Biochemist: The target is the ATP-dependent Clp protease proteolytic subunit: MSFVPMVIEQTNLGERSYDIYSRLLKDRIIMLNSEVTDESASTVIAQLLFLESQFPDKDINFYINSPGGSITAGMAIYDTMQYIKPDVSTICVGLAASMGSFLLSSGAKGKRFALPNSEILIHQPSVYGGFKGQATDIKIHTDWLLKTKDKLTKIYSNNTGQSIEKLESDMERDFFMSAEESKNYGLIDEILIR

The starting binder is a nanobody: QVKLEESGGGLVQAGGSLRLSCAASGSISLNSLMGWFRQAPGKEREFVADILLVTGGTYYADSVKGRFTIYRDNYKNTVYLQMNSLKPEDTAVYYCNARDISTREDYWGQGTQVTVSS

Here is the predicted structure of the unmutated complex.
Amino acid sequence: MSFVPMVIEQTNLGERSYDIYSRLLKDRIIMLNSEVTDESASTVIAQLLFLESQFPDKDINFYINSPGGSITAGMAIYDTMQYIKPDVSTICVGLAASMGSFLLSSGAKGKRFALPNSEILIHQPSVYGGFKGQATDIKIHTDWLLKTKDKLTKIYSNNTGQSIEKLESDMERDFFMSAEESKNYGLIDEILIR
Amino acid sequence: QVKLEESGGGLVQAGGSLRLSCAASGSISLNSLMGWFRQAPGKEREFVADILLVTGGTYYADSVKGRFTIYRDNYKNTVYLQMNSLKPEDTAVYYCNARDISTREDYWGQGTQVTVSS
């Protein structure tokens, strides 16, 4: 059983009660606080589309604390972020790794943020458990993975201004960055310090 | 519009404590940083502490870390600064600030005087 915390807001018309996620959504805030899965992506996408339908010209605030996960689920979120009319601002809190850092860097230019103690990680895509089947099947999946790697790398290059060659080298293995390193790398635009 | 009202300032001896309050009228977006700056006479205004309303995450200037604590109430309309182990160099006018992250709009209070005597 999971609890959704309730919060109370004082308004000019009296007291209002919300579950926490509904209260956040009222302020156009979407949280990704988990692995990127078909389920978490579906929820994020539904919220993006809903917020667009309410106010297509107001920014959406996408908070990310995620180790990453499914590439196809992450791409679905990415495509939706680029498709909808509102700018999607991204904010890293805690960790943005793998598809989490991909989504972080894909926020609207000038509106990609991190808290000062955030950690950001990029690396090439991988497949847990490997590929199985006859030689032809393995080749099909390997070709897909390599094509996907190229696509993600090109998007990272556009988001950061880094060359394809540098990204390929840096992403060969896990590449950890502080918030400051990530800003210098071009993954974010500003660290939220005062 | 949002209005910020500070209270709790005053005169205190070195080593003492004060608690500042910042009450916000109107609705502040949870996509905001809310916190405190201070300005001593003849000096530039400097950051003290803030809290990101959506996460509750806090951040402190090095000069106050370990002595000051920022927190909010359950309703998120009031932010407090508990100031312990006060030193004469903490003497300043303390200003409450709220900043919407997306729009970058800032709201400032009028300030409250804190004076720490030796």

Where does it sit?

Structural biologist: Its CDR1 and CDR2 cover a largely hydrophobic patch formed by the target's helical L24 and strand residues I29 and Y63. CDR3 reaches target F113 and L192, while several binder side chains surround R194 in a target loop. Numbering is sequential along each chain, not by an antibody scheme. All structures and mutation effects here are inferred from computational predictions, not measured.

Biochemist: What does the mutant N31G/L33R/V54I do?

Structural biologist: Binder N31 rests against target I29 and hydrogen-bonds to N61 and Y63. Binder L33 touches target R194, and V54 meets target L24, I29 and Y63. Together the mutations are predicted to diminish binding sharply. No reliable pose emerges, and the blame can't be divided.

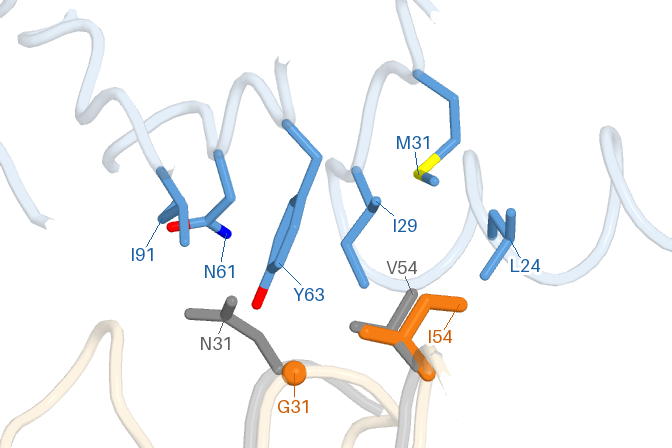
V54I and N31G laid onto the earlier pose near target L24, I29, N61 and Y63, with old side chains gray, new ones orange and target residues blue. Each close-up shows one of several predicted models, with close polar atoms joined by dashes; the text goes by what most predictions agree on, which may be fewer bonds.

Biochemist: And N31I alone?

Structural biologist: That removes the amide bonded to target N61 and Y63, and is predicted to diminish binding greatly. Isoleucine is similar in size, but its side chain cannot hydrogen-bond, which probably matters here.

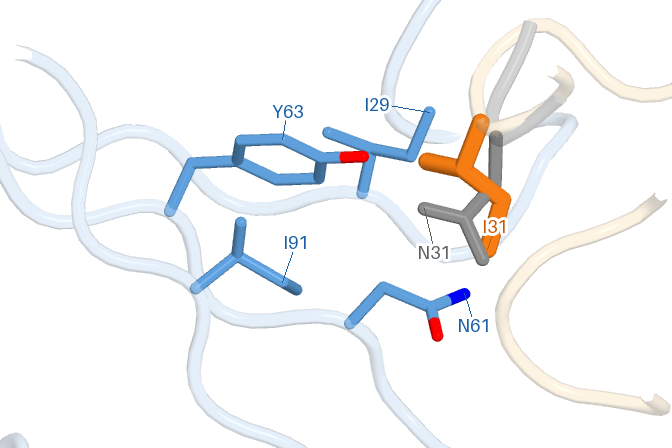
N31I overlaid on the earlier pose, with target I29, N61, Y63 and I91.

Biochemist: What about L33E in CDR1?

Structural biologist: The leucine lies against target R194. Predicted binding is much diminished. Although glutamate could pair with arginine, binder D50 already does, so a second acid may bring repulsion while sacrificing nonpolar contact.

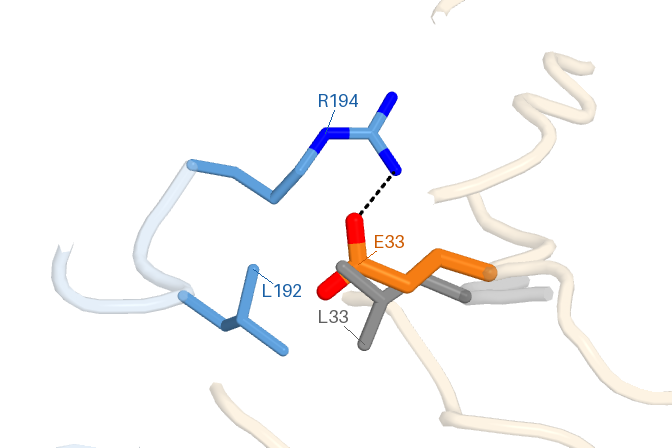
L33E beside target L192 and R194.

Biochemist: How does L52Y fare?

Structural biologist: This CDR2 leucine touches target L115. Tyrosine is predicted to diminish binding severely, perhaps because its long, rigid ring doesn't fit the same space.

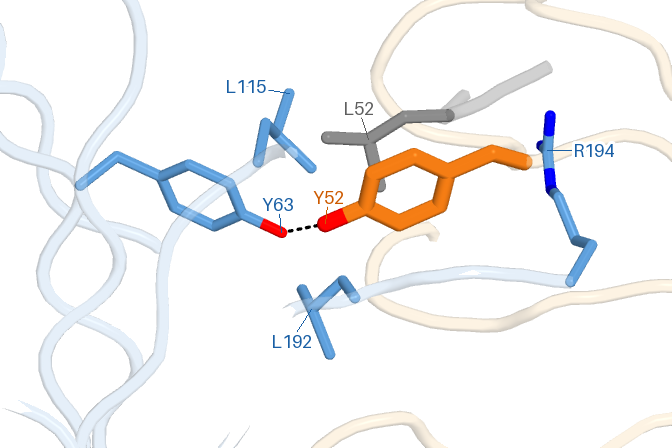
L52Y with target Y63, L115, L192 and R194.

Biochemist: And V54L?

Structural biologist: The valine, also in CDR2, nestles among target L24, I29 and Y63. Leucine is predicted to diminish binding steeply. Both are hydrophobic, so I suspect crowding, though there is no dependable pose to inspect.

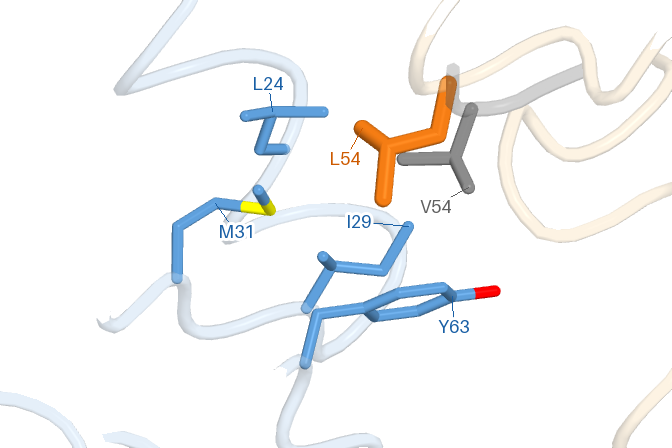
V54L among target L24, I29, M31 and Y63.

Biochemist: What happens with L30F?

Structural biologist: In CDR1, L30 leans on the target's helical R23 and L24 and makes a backbone hydrogen bond to D27. Predicted binding is essentially unchanged. Phenylalanine keeps those contacts, suggesting room for either hydrophobe, but it isn't carried forward.

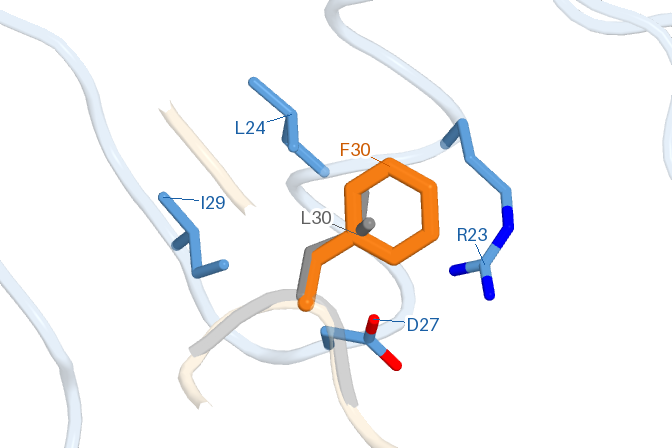
L30F with target R23, L24, D27 and I29.

Biochemist: And next door, S29I?

Structural biologist: The serine only grazes target D27. Isoleucine is predicted to diminish binding drastically. So slight a contact doesn't explain that; the loop's shape may depend on a small or polar residue.

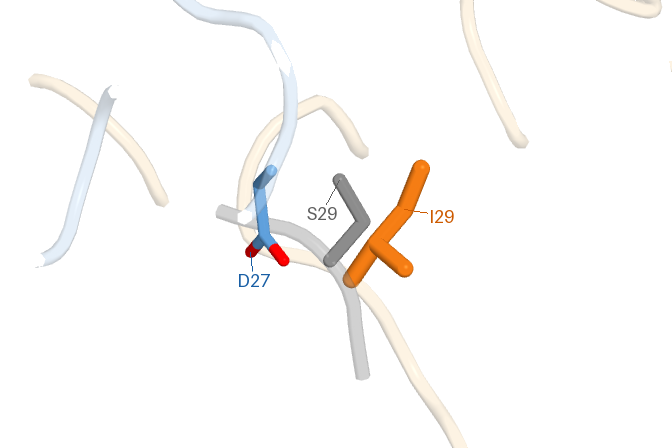
S29I near target D27.

Biochemist: What of I28V?

Structural biologist: Binder I28 brushes target R23 and D27. Shortening it leaves predicted binding about level. Valine makes no lasting target contact, so those touches seem dispensable. The starting design remains the current lead.

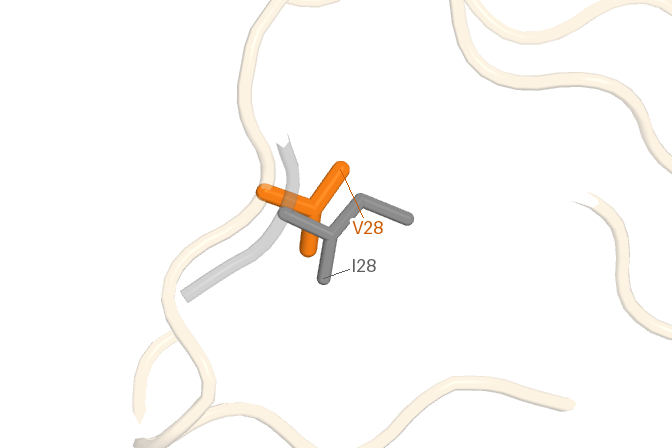
I28V, with no target residue close enough to draw.

Biochemist: How about L30H/D50E/S102L?

Structural biologist: Binder L30 sits on the target helix, D50 in CDR2 forms a salt bridge with target R194, and S102 in CDR3 hydrogen-bonds to target D59. The combination is predicted to diminish binding heavily. Polarity at 30 or a longer acid at 50 could be responsible, but no mutation is isolated.

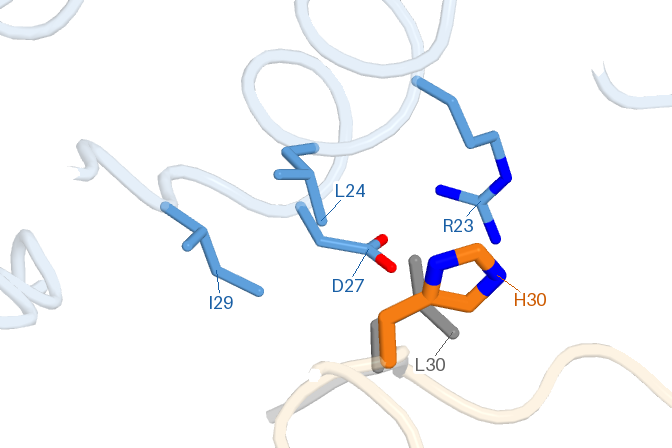
L30H placed on the earlier pose, with target R23, L24, D27 and I29.

Biochemist: What does G57S do?

Structural biologist: This CDR2 glycine has no consistent partner on the target. Serine is predicted to boost binding, making this mutant the current lead. It only skims target L115, hardly a full explanation; it may also steady the loop by restricting the backbone.

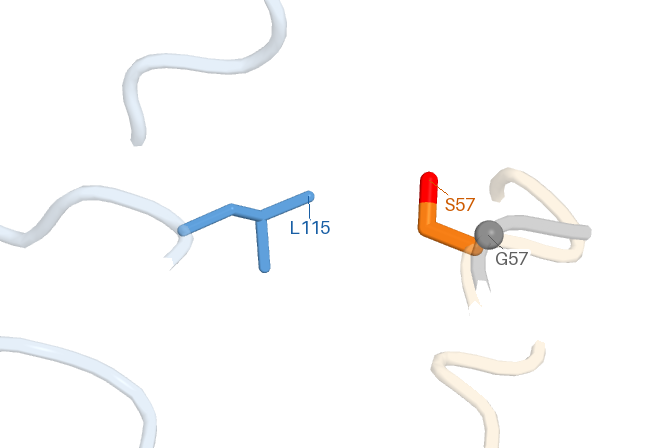
G57S near target L115.

Biochemist: And T55V on that background?

Structural biologist: In CDR2, T55 lightly touches target Y63 and V93. Predicted binding hardly moves, and the mutation isn't kept. Valine has a similar shape and grazes target M31 and V93, so the hydroxyl appears unnecessary.

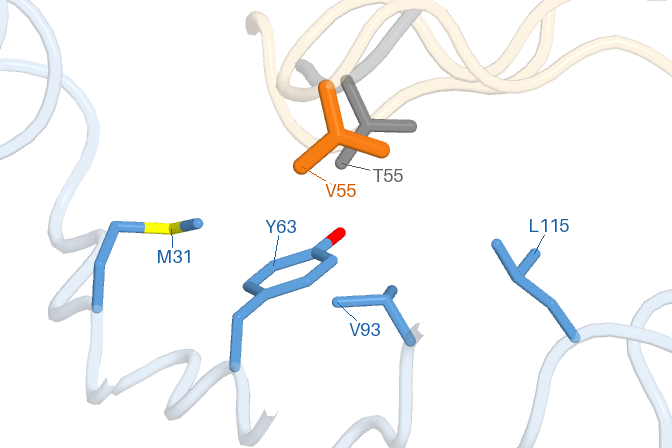
T55V with target M31, Y63, V93 and L115.

Biochemist: What about V54A?

Structural biologist: That trims the valine touching target L24, I29 and Y63. It is predicted to boost binding and joins G57S in the current lead. Alanine itself contacts only Y63, but relative to the previous lead, binder L30 gains packing against target L24, binder T55 settles against Y63, and framework Y75 hydrogen-bonds to target Q10. A smaller residue may let its neighbours seat more closely.

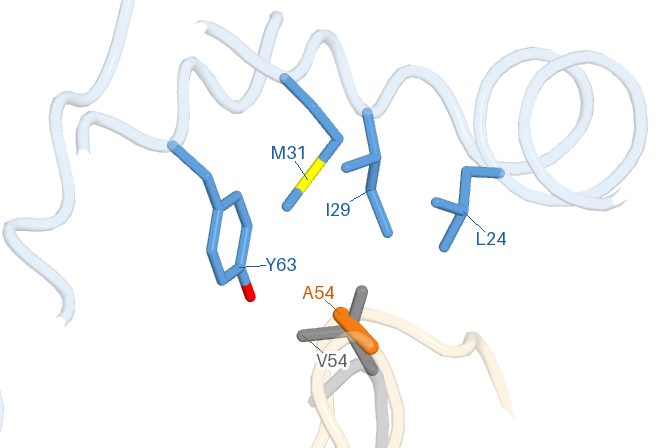
V54A among target L24, I29, M31 and Y63.

Biochemist: And A54W?

Structural biologist: Replacing the alanine against target Y63 with tryptophan is predicted to diminish binding greatly. The mutant has no convincing pose, which, as with leucine, suggests that space here is tight.

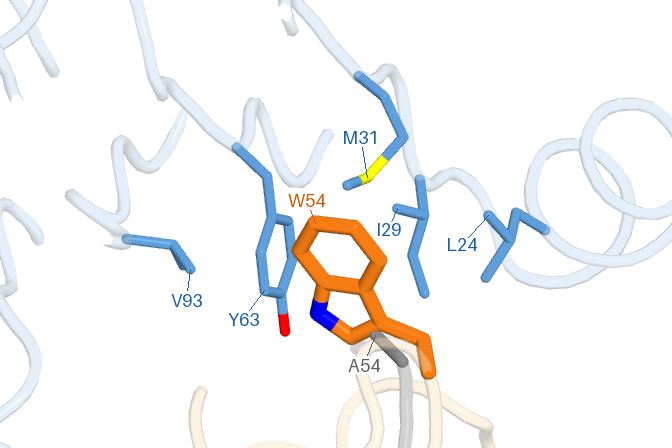
A54W superposed on the earlier pose, with target L24, I29, M31, Y63 and V93.

Biochemist: What happens with N31H/T55V/S102G?

Structural biologist: In the current lead, N31 touches target I29 and bonds to N61 and Y63, T55 rests on target Y63 and V93, and S102 bonds to target D59. This mutant is predicted to boost binding, and all three mutations are carried forward.

H31 keeps the hydrogen bonds and extends its packing to target Y63 and I91, while V55 adds target M31. G102 lets go of the target, binder Y75 loses a contact with target E15, and binder R104 loses its bond to the backbone of target G110. Fuller packing around Y63 plausibly outweighs those losses, but no single mutation can take the credit.

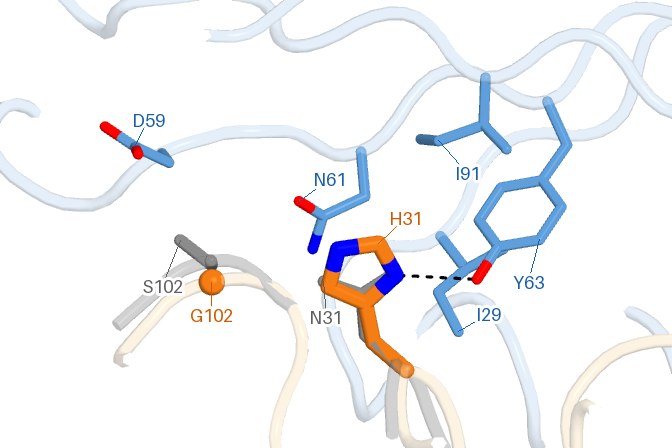
N31H and S102G with target I29, D59, N61, Y63 and I91.

Biochemist: How does H31I compare?

Structural biologist: The histidine both packs against and hydrogen-bonds to target N61 and Y63. Isoleucine is predicted to diminish binding sharply. This echoes N31I and suggests that hydrophobic bulk cannot replace those polar bonds.

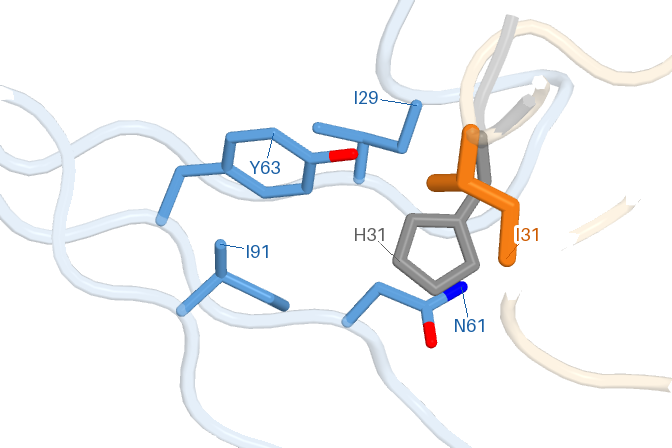
H31I laid onto the earlier pose, with target I29, N61, Y63 and I91.

Biochemist: And S29Y?

Structural biologist: Binder S29 still just brushes target D27. With tyrosine, predicted binding is severely diminished. Contacts again offer little explanation, but since tyrosine also has a hydroxyl, serine's small size may be what counts.

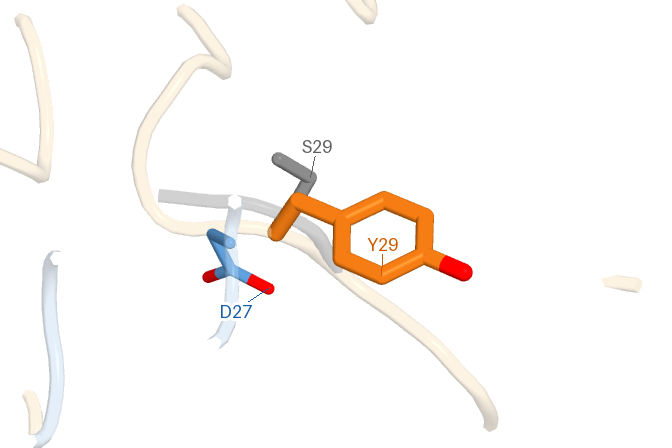
S29Y overlaid on the earlier pose near target D27.

Biochemist: What about H31S/S57F/R104K?

Structural biologist: Binder H31 engages target I29, N61, Y63 and I91, S57 skims target V93 and L115, and R104 in CDR3 pairs with target E190. These mutations are predicted to diminish binding by a wide margin, so the current lead stands. Serine may be too short, phenylalanine too bulky or lysine a poorer partner; their effects can't be separated.

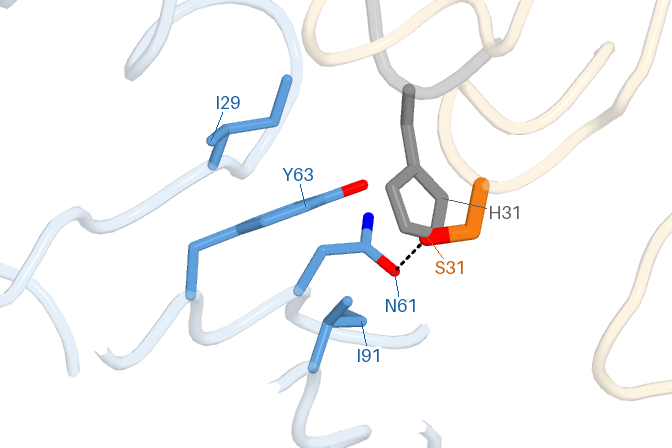
H31S with target I29, N61, Y63 and I91.

Biochemist: Which design comes out best overall?

Structural biologist: The one carrying N31H/V54A/T55V/G57S/S102G: QVKLEESGGGLVQAGGSLRLSCAASGSISLHSLMGWFRQAPGKEREFVADILLAVGSTYYADSVKGRFTIYRDNYKNTVYLQMNSLKPEDTAVYYCNARDIGTREDYWGQGTQVTVSS

Together these mutations are predicted to boost binding greatly over the start, although confidence in the modelled interface is only moderate.

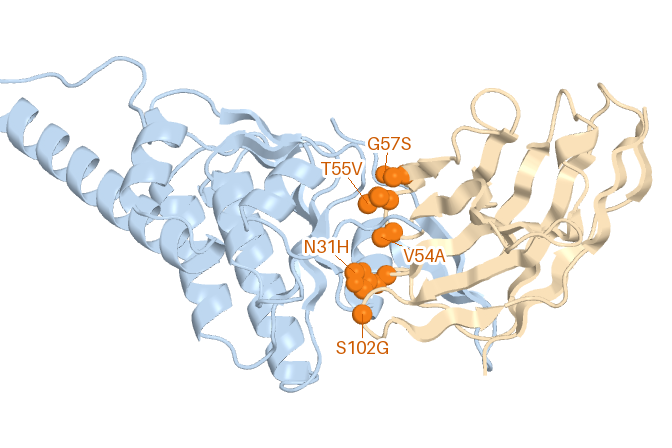
The whole final complex, with the target pale blue, the binder pale orange and side chains that differ from the start as orange spheres.

Biochemist: So what does this target want from a binder?

Structural biologist: The predictions favor a close fit around target Y63. Binder position 31 does best with a side chain that both packs and hydrogen-bonds to target N61 and Y63, as histidine does. Position 54 prefers little alanine, 55 accepts threonine or valine, 30 takes leucine or phenylalanine against the target helix, and serine suits 29 and 57.

Around target R194, the best model retains binder L33, framework F37 and F47 for packing, D50 for a salt bridge and N97 for a hydrogen bond, though binder R99 brings a like charge close. Binder I101 covers target F113 and L192, and R104 pairs with target E190. Of that group, only L33 is changed on its own, so the others' importance is less certain.

The predictions argue against bulk at binder positions 29 and 54, tyrosine in place of L52, an acid at 33, and a purely hydrophobic side chain at 31.